Client: The target is peptidoglycan-N-acetylglucosamine deacetylase.

Target sequence: MSFYWIKTNALIKTYFSNYIWDLPNKNNCIYLTFDDGPTPEITEWVLELLKKENIKATFFCIGKNIQAQPELFKQLVNEGHTVGNHTNDHYNGWKNSEEIYLENTKKCDAIISQNTGKQPYLFRPPYGRIKKGQAKKIKELGYKIIMWDVLSADFDTQITPEKCLNNVISSVQSGSIIVFHDSLKAEKNLKYALPKTIDYLKQKGFTFEVIPR

Starting minibinder sequence: MSEIENLEPLSKEFKRLMARAIKLAVRQGSLAEHKALLREFNEFFKRNGRKTISFKTFMADMAQFYEIFKNQ

This is the structural model for those sequences.
């Protein structure tokens, strides 16, 4: 079982203050984010739901998945969503040298740039796992390193879809960066929890924005 | 504790402070104990070039730790 946490406490945010965990605001604004896409059918389903709900979100894409699905990636961008870098091969920063990790990140950077004509500026480390030296080099490339306030854990096949939903709705607040996954592994939990999360947040008066530059 | 301990790389000092915070929250220790532990966190943060946190913010974290860990 991979290690993870749901809600990021202020002590952790303070210790790792060089990363962005939330975007505090007084406007009830929250930031939906999706990791691991684009994925055929699943990312399409997410995009259709977001369009129906009139929501823009931030997608941290895997470089090899962009190469496999370039038209789906272009659709995502054209529909007004923001994209970020999630490495080319979904590398674990704790298990890779600084050089290997940076090379993999740069490969994804180039793929995003080639497909958008714009240089990406948002990065999220796979698994939330990054070393200090890796983070320094990635920030030197011009990236903001985006972590999270609330993790749905939709990728975890050992939790119920209802638990996935509760992870989000019990923890969300103004400024929350919320993580879902538009991936095959997360599909069951994602398709249950995401529509209900959106309905809940709208009912509570939250608005949705992309993570800004 | 396992969720917290998975944040690598963490210093040994920070891990010890976090463990103390969780234990203090679960046993619902005194206000004075909370203020003293917060001072230790803020001294650690200052030495490491971080901003300090307020007592209000710390107590919100401690309430969260209680809810998460009270049955463990």
């Amino acid at each position: 079982m991979s290690f993870y946490w749901i809600k990021t406490n202020a002590l952790i945010k303070t210790y790792f203050s060089n990363y962005i965990w939330d975007l505090p605001n007084k406007n009830n604004c929250i930031y939906l984010t999706f990791d691991d896409g684009p994925t055929p059918e699943i990312t399409e389903w997410v995009l259709e739901l977001l369009k129906k709900e009139n929501i823009k979100a931030t997608f941290f894409c895997i470089g090899k998945n962009i190469q496999a699905q370039p038209e789906l990636f272009k659709q995502l961008v054209n529909e007004g969503h923001t994209v970020g870098n999630h490495t080319n091969d979904h590398y674990n920063g704790w298990k890779n040298s600084e050089e290997i990790y940076l090379e993999n990140t740069k490969k994804c950077d180039a793929i995003i740039s080639q497909n958008t004509g714009k240089q990406p500026y948002l990065f999220r480390p796979p698994y939330g796992r990054i070393k200090k030296g890796q983070a320094k080099k990635i920030k030197e490339l011009g990236y903001k390193i985006i972590m999270w306030d609330v993790l749905s854990a939709d990728f975890d096949t050992q939790i119920t879809p209802e638990k996935c939903l509760n992870n989000v709705i019990s923890s969300v607040q103004s400024g929350s960066i919320i993580v879902f996954h538009d991936s095959l592994k997360a599909e069951k939990n994602l398709k249950y929890a995401l529509p209900k999360t959106i309905d809940y947040l709208k009912q509570k008066g939250f608005t949705f924005e992309v993570i800004p530059r | 504790m396992s969720e917290i301990e998975n944040l690598e790389p963490l210093s040994k000092e920070f891990k010890r402070l976090m463990a103390r915070a969780i234990k203090l929250a679960v046993r619902q220790g005194s206000l004075a104990e909370h203020k003293a532990l917060l001072r230790e966190f803020n001294e650690f943060f200052k030495r490491n070039g971080r901003k300090t946190i307020s007592f209000k913010t710390f107590m919100a974290d401690m309430a969260q730790f209680y809810e998460i860990f009270k049955n463990q």

Consultant: All structures and binding effects here are model predictions, and experiments might show otherwise.

Client: What does K15Y do in the binder's first helix?

Consultant: This mutant scores far below the starting design, which remains the incumbent. Binder K15 has no consistent contact with the target, and with tyrosine there, the binder cannot be placed reliably. The replacement trades a flexible, charged side chain for a bulky ring, but no contacts are available to explain the drop.

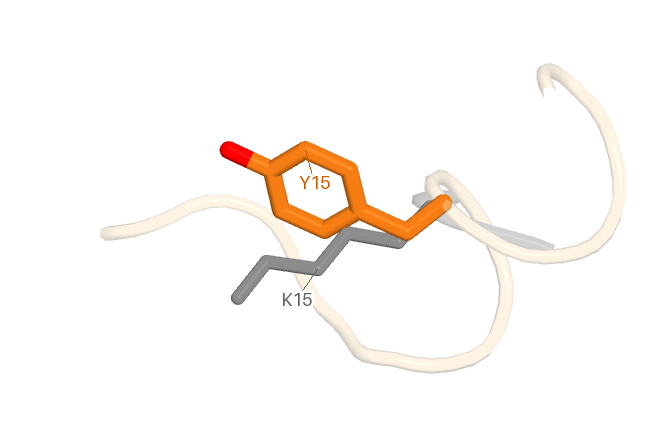
K15Y laid onto the earlier pose, with the old side chain gray and the new one orange; target residues, blue in close-ups, are too distant to appear. In every panel, a dashed line is a polar contact in that particular model; some don't hold up in repeat predictions, and the text doesn't count them.

Client: And F14H, next door?

Consultant: It is strongly disfavored by the calculation. Binder F14 rests against target L11, I12 and Y15, a hydrophobic patch on a helix, whereas the mutant has no dependable binding arrangement. Histidine is smaller and more polar, so it probably suits that greasy surface poorly.

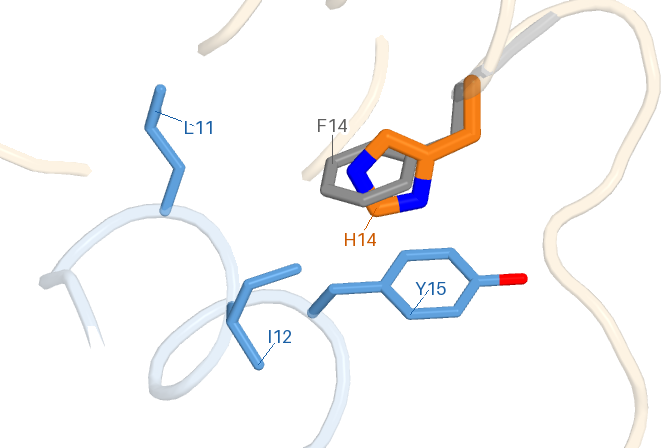
F14H laid onto the earlier pose, with target L11, I12 and Y15.

Client: How about F44L, in the second helix?

Consultant: It underperforms in silico by a wide margin. Binder F44 lies against target Y15, while leucine makes no lasting contact and the binder docks differently. Both side chains are hydrophobic, so the lost contact may reflect leucine's particular shape in these surroundings.

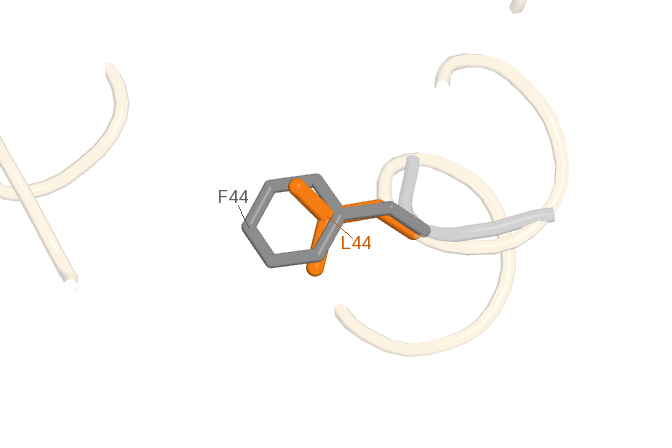
F44L with the old binder laid onto the new pose and no target residue near enough to draw.

Client: What happens with R50V, in the loop after that helix?

Consultant: The replacement is predicted to weaken binding. Binder R50 both leans on target Y15 and hydrogen bonds to its backbone. Valine only grazes target T14 and S17, and binder M18 also loses contact with target I12. A short hydrocarbon side chain cannot supply that hydrogen bond, which plausibly contributes to the loss.

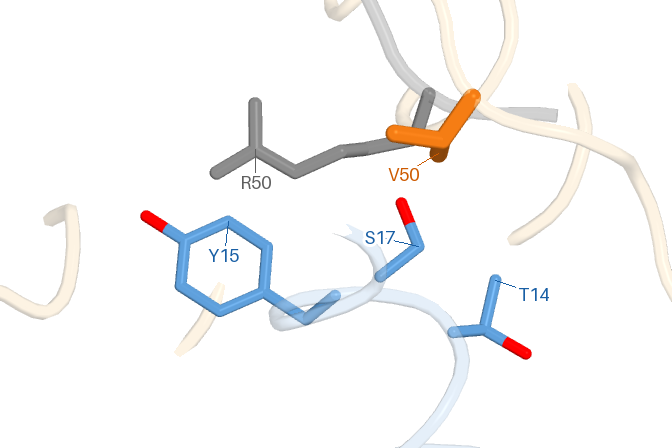
R50V beside target T14, Y15 and S17.

Client: What about F14W in the first helix?

Consultant: It scores below the incumbent. Phenylalanine's contacts with target L11, I12 and Y15 give way to tryptophan resting on target T14, with the binder in a different pose. The larger ring probably fits the original space poorly, so being aromatic seems insufficient here.

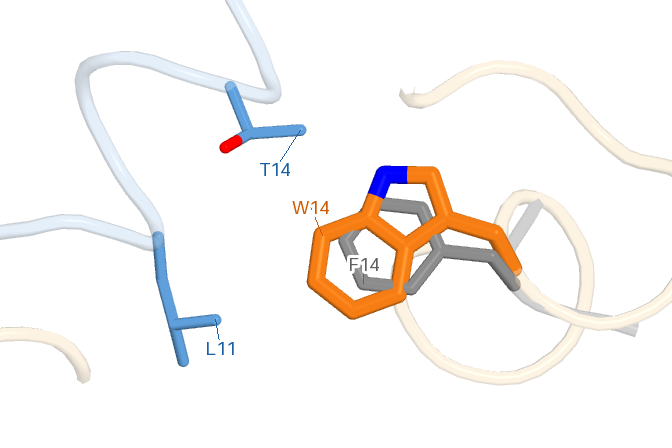
F14W with target L11 and T14, the old binder laid onto the new pose.

Client: And R50T in the loop?

Consultant: That is computed to be unfavorable. Threonine merely brushes target T14, Y15 and S17, arginine's hydrogen bond to the target Y15 backbone is gone, and the binder shifts. Threonine can form hydrogen bonds, yet it loses out as valine does, suggesting that arginine's reach matters.

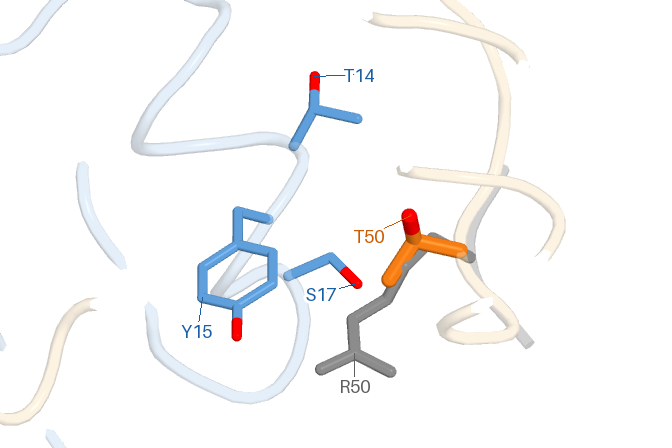
R50T beside target T14, Y15 and S17.

Client: What does E8H do, in the loop before the first helix?

Consultant: The mutant underperforms in silico, so the starting design is still the incumbent. Binder E8 sits against target W94, whereas histidine finds no regular partner and the binding arrangement changes. A ring can in principle stack on tryptophan, but this one is not modelled doing so.

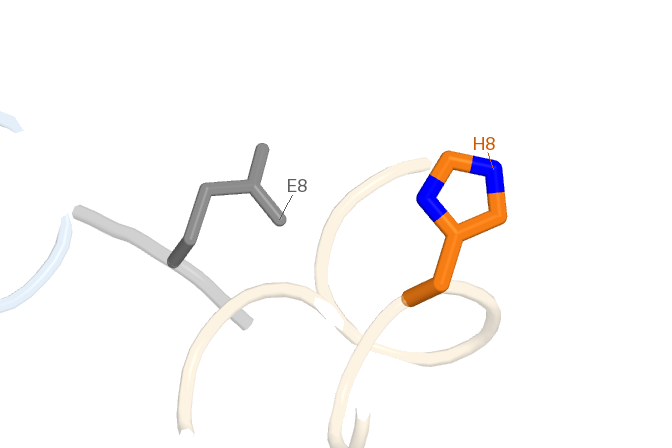
E8H with the old binder laid onto the new pose and no target residue near enough to draw.

Client: How does I68Q fare in the third helix?

Consultant: It scores far above the starting design and becomes the incumbent. Neither isoleucine nor glutamine holds a consistent target contact here, but binder Q64, one helical turn away, gains a hydrogen bond to the backbone of target K7. The effect may be indirect, and the contacts do not explain its size.

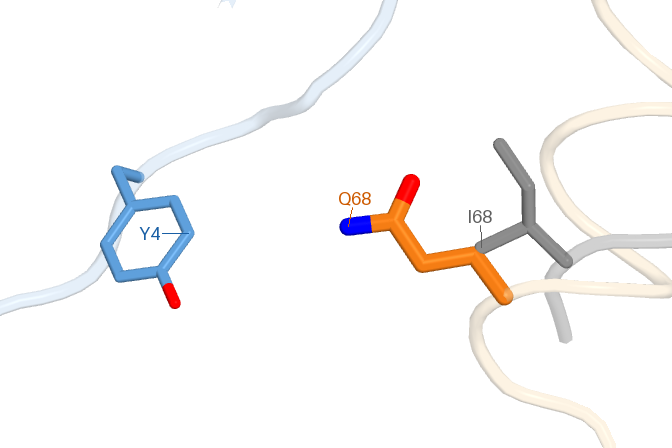
I68Q near target Y4.

Client: With Q68 carried forward, what about L10P at the start of the first helix?

Consultant: It is predicted to strengthen binding, and it is kept. Binder L10 touches target Y15 and F16, while proline retains only the tyrosine. The gains appear in the third helix: binder F65 meets target W5, binder F69 meets target F3, and binder Q68 hydrogen bonds to the backbone of target Y4. Proline is often tolerated in a helix's first turn, and its rigidity may help seat the binder against the target's N-terminal loop.

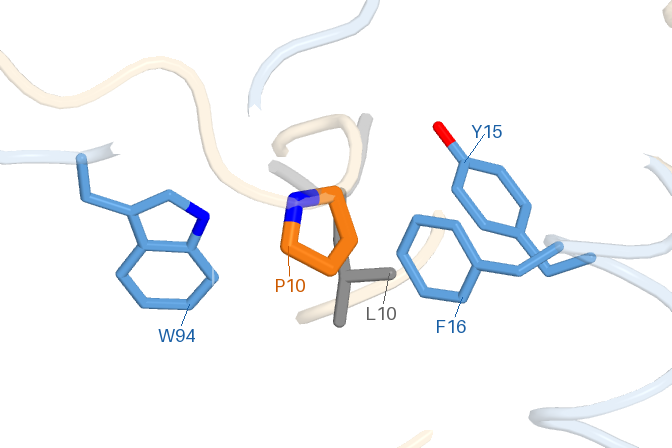
L10P with target Y15, F16 and W94.

Client: What does E3Y do, near the binder's N-terminus?

Consultant: It scores about level with the incumbent and is not kept. Binder E3 has no regular target partner in this design, and tyrosine only skims target F3. Binder L7 picks up a contact with target W21, but these additions bring no clear advantage.

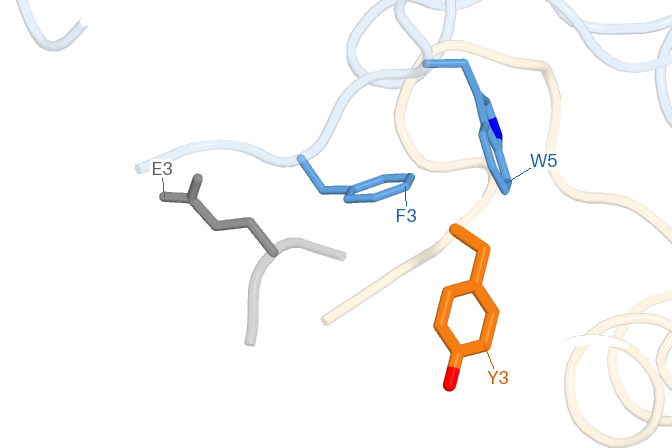
E3Y with target F3 and W5, the old binder laid onto the new pose.

Client: And F44V in the second helix?

Consultant: It is computed to be roughly neutral, so binder F44 stays. Valine contacts target Y15 just as phenylalanine does, which suggests that a ring is not required. Leucine's large loss comes in a binder lacking P10 and Q68, so the contrast could reflect either side-chain shape or the surrounding design.

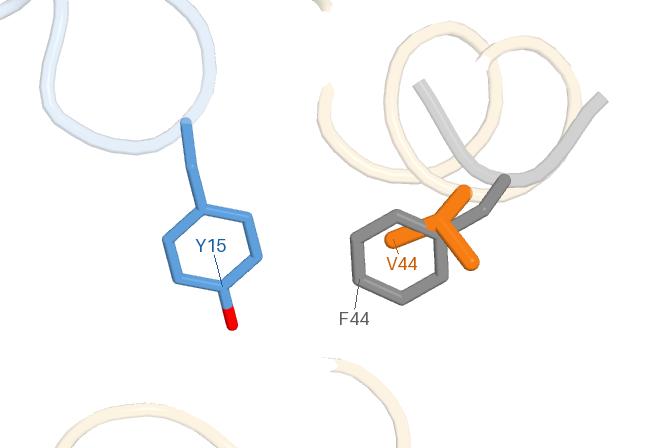
F44V beside target Y15.

Client: What does K15Y do in the first helix of this incumbent?

Consultant: It outperforms the incumbent in silico and is carried forward. Where lysine has no lasting contact, the binder's new Y15 nestles against target F16 and W94, aromatic partners well suited to a broad ring. Binder E3 gains a salt bridge to target R129, binder I4 meets target W94, and binder S11 adds a hydrogen bond to target Y15. Meanwhile, binder P9 leaves target W94 and binder P10 leaves target Y15. The same replacement is strongly disfavored in the starting design, so its benefit apparently depends on L10P, I68Q or both.

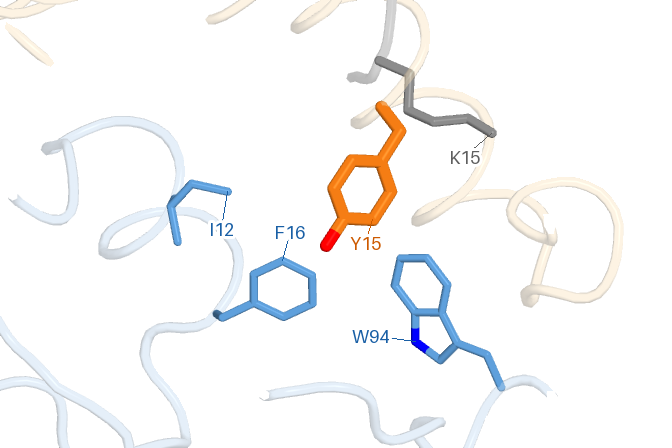
K15Y with target I12, F16 and W94.

Client: How about F14Y, beside that tyrosine?

Consultant: The calculation strongly disfavors it. Binder F14 now touches target L11, I12, Y15 and F16, and tyrosine keeps only target Y15. The binder shifts, its I4 loses target W94, and its S11 loses both packing and a hydrogen bond with target Y15. The added hydroxyl is probably hard to accommodate. Together with histidine and tryptophan, this points to a snug site that resists extra polarity or bulk.

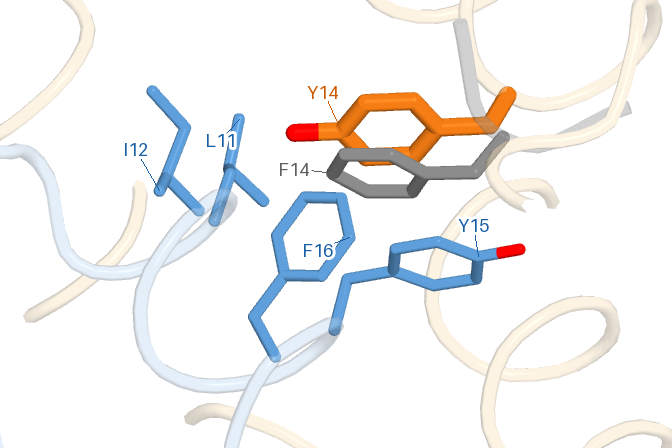
F14Y with target L11, I12, Y15 and F16.

Client: What happens with Q68I, restoring the original residue in the third helix?

Consultant: Predicted binding is about unchanged, and binder Q68 stays. Glutamine's hydrogen bond to the target Y4 backbone is exchanged for isoleucine lying against target W5, while binder Q64 loses its packing with target K7. The hydrophobic contact may offset those losses. Glutamine's large advantage in the starting design thus does not carry over to this one.

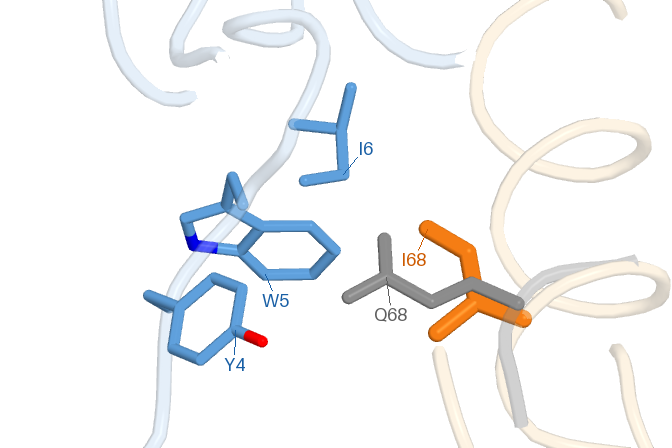
Q68I with target Y4, W5 and I6.

Client: And N6Q, in the binder's opening loop?

Consultant: It is neither favored nor disfavored by the calculation, so the incumbent stands. Asparagine and glutamine both make only glancing contact with target W94 and K131. Extending the amide side chain by one carbon appears to reach nothing new.

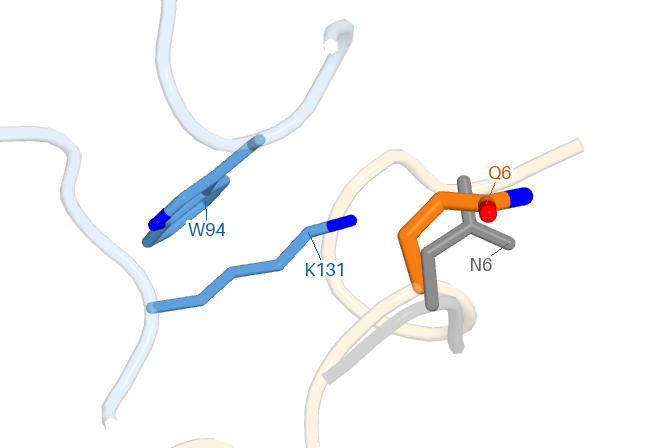
N6Q near target W94 and K131.

Client: What about F44V in the second helix, now that the binder carries Y15?

Consultant: This mutant performs on a par with the incumbent in silico and is not adopted. Either side chain rests on target Y15. Binder P10 gains a backbone hydrogen bond to that tyrosine and binder N48 settles against it, while binder S11 and R50 lose their packing with it. Binder R50 also gains a hydrogen bond to target N18. These exchanges seem to balance out.

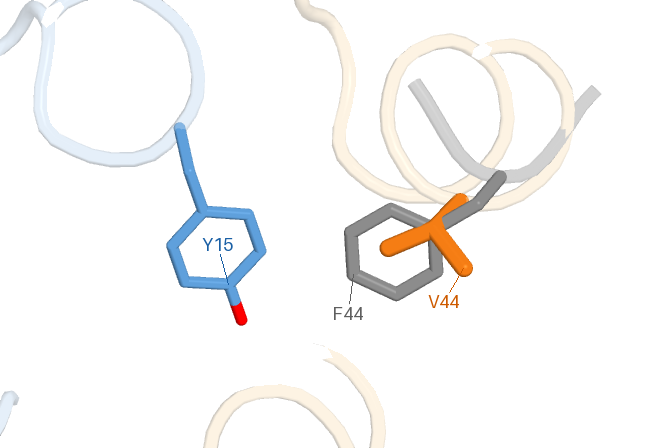
F44V next to target Y15.

Client: Which design comes out best, and what does this target want from a binder?

Consultant: The best carries L10P, K15Y and I68Q. It scores far above the starting design, and its interface is predicted with confidence.

Final sequence: MSEIENLEPPSKEFYRLMARAIKLAVRQGSLAEHKALLREFNEFFKRNGRKTISFKTFMADMAQFYEQFKNQ

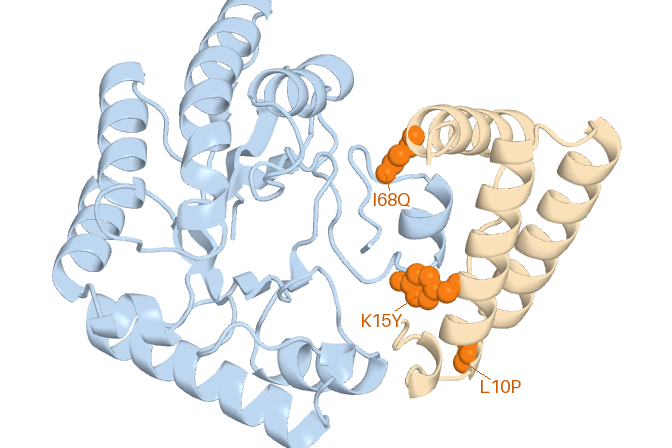
The whole final complex, with the target pale blue, the binder pale orange and side chains that differ from the start as orange spheres.

Consultant: The predictions favor a hydrophobic face around the target helix bearing L11, I12 and Y15. Binder F14, M18, F41, F45, I53, F58 and F65 all meet target L11. Of these, only position 14 is varied, and it prefers phenylalanine to histidine, tryptophan or tyrosine. Binder position 44 accepts phenylalanine or valine against target Y15 in the later designs.

Around that core, the favored design has polar side chains reaching the target's backbone: binder R50 to target Y15, binder D61 to target A10 and L11, binder Q64 to target K7, and binder Q68 to target Y4, although isoleucine serves about as well at 68 in the final design. On one flank, binder F69 covers target F3 and W5. On the other, binder E3 pairs with target K95 and R129, and tyrosine at binder position 15 is favored against target F16 and W94 once the binder has P10 and Q68.

The predictions argue against extra polarity or bulk at binder position 14 and, at least in the starting design, against short side chains at 50, leucine at 44 and histidine at 8. They also favor judging each replacement in its current surroundings, since its computed effect can reverse as the rest of the binder changes.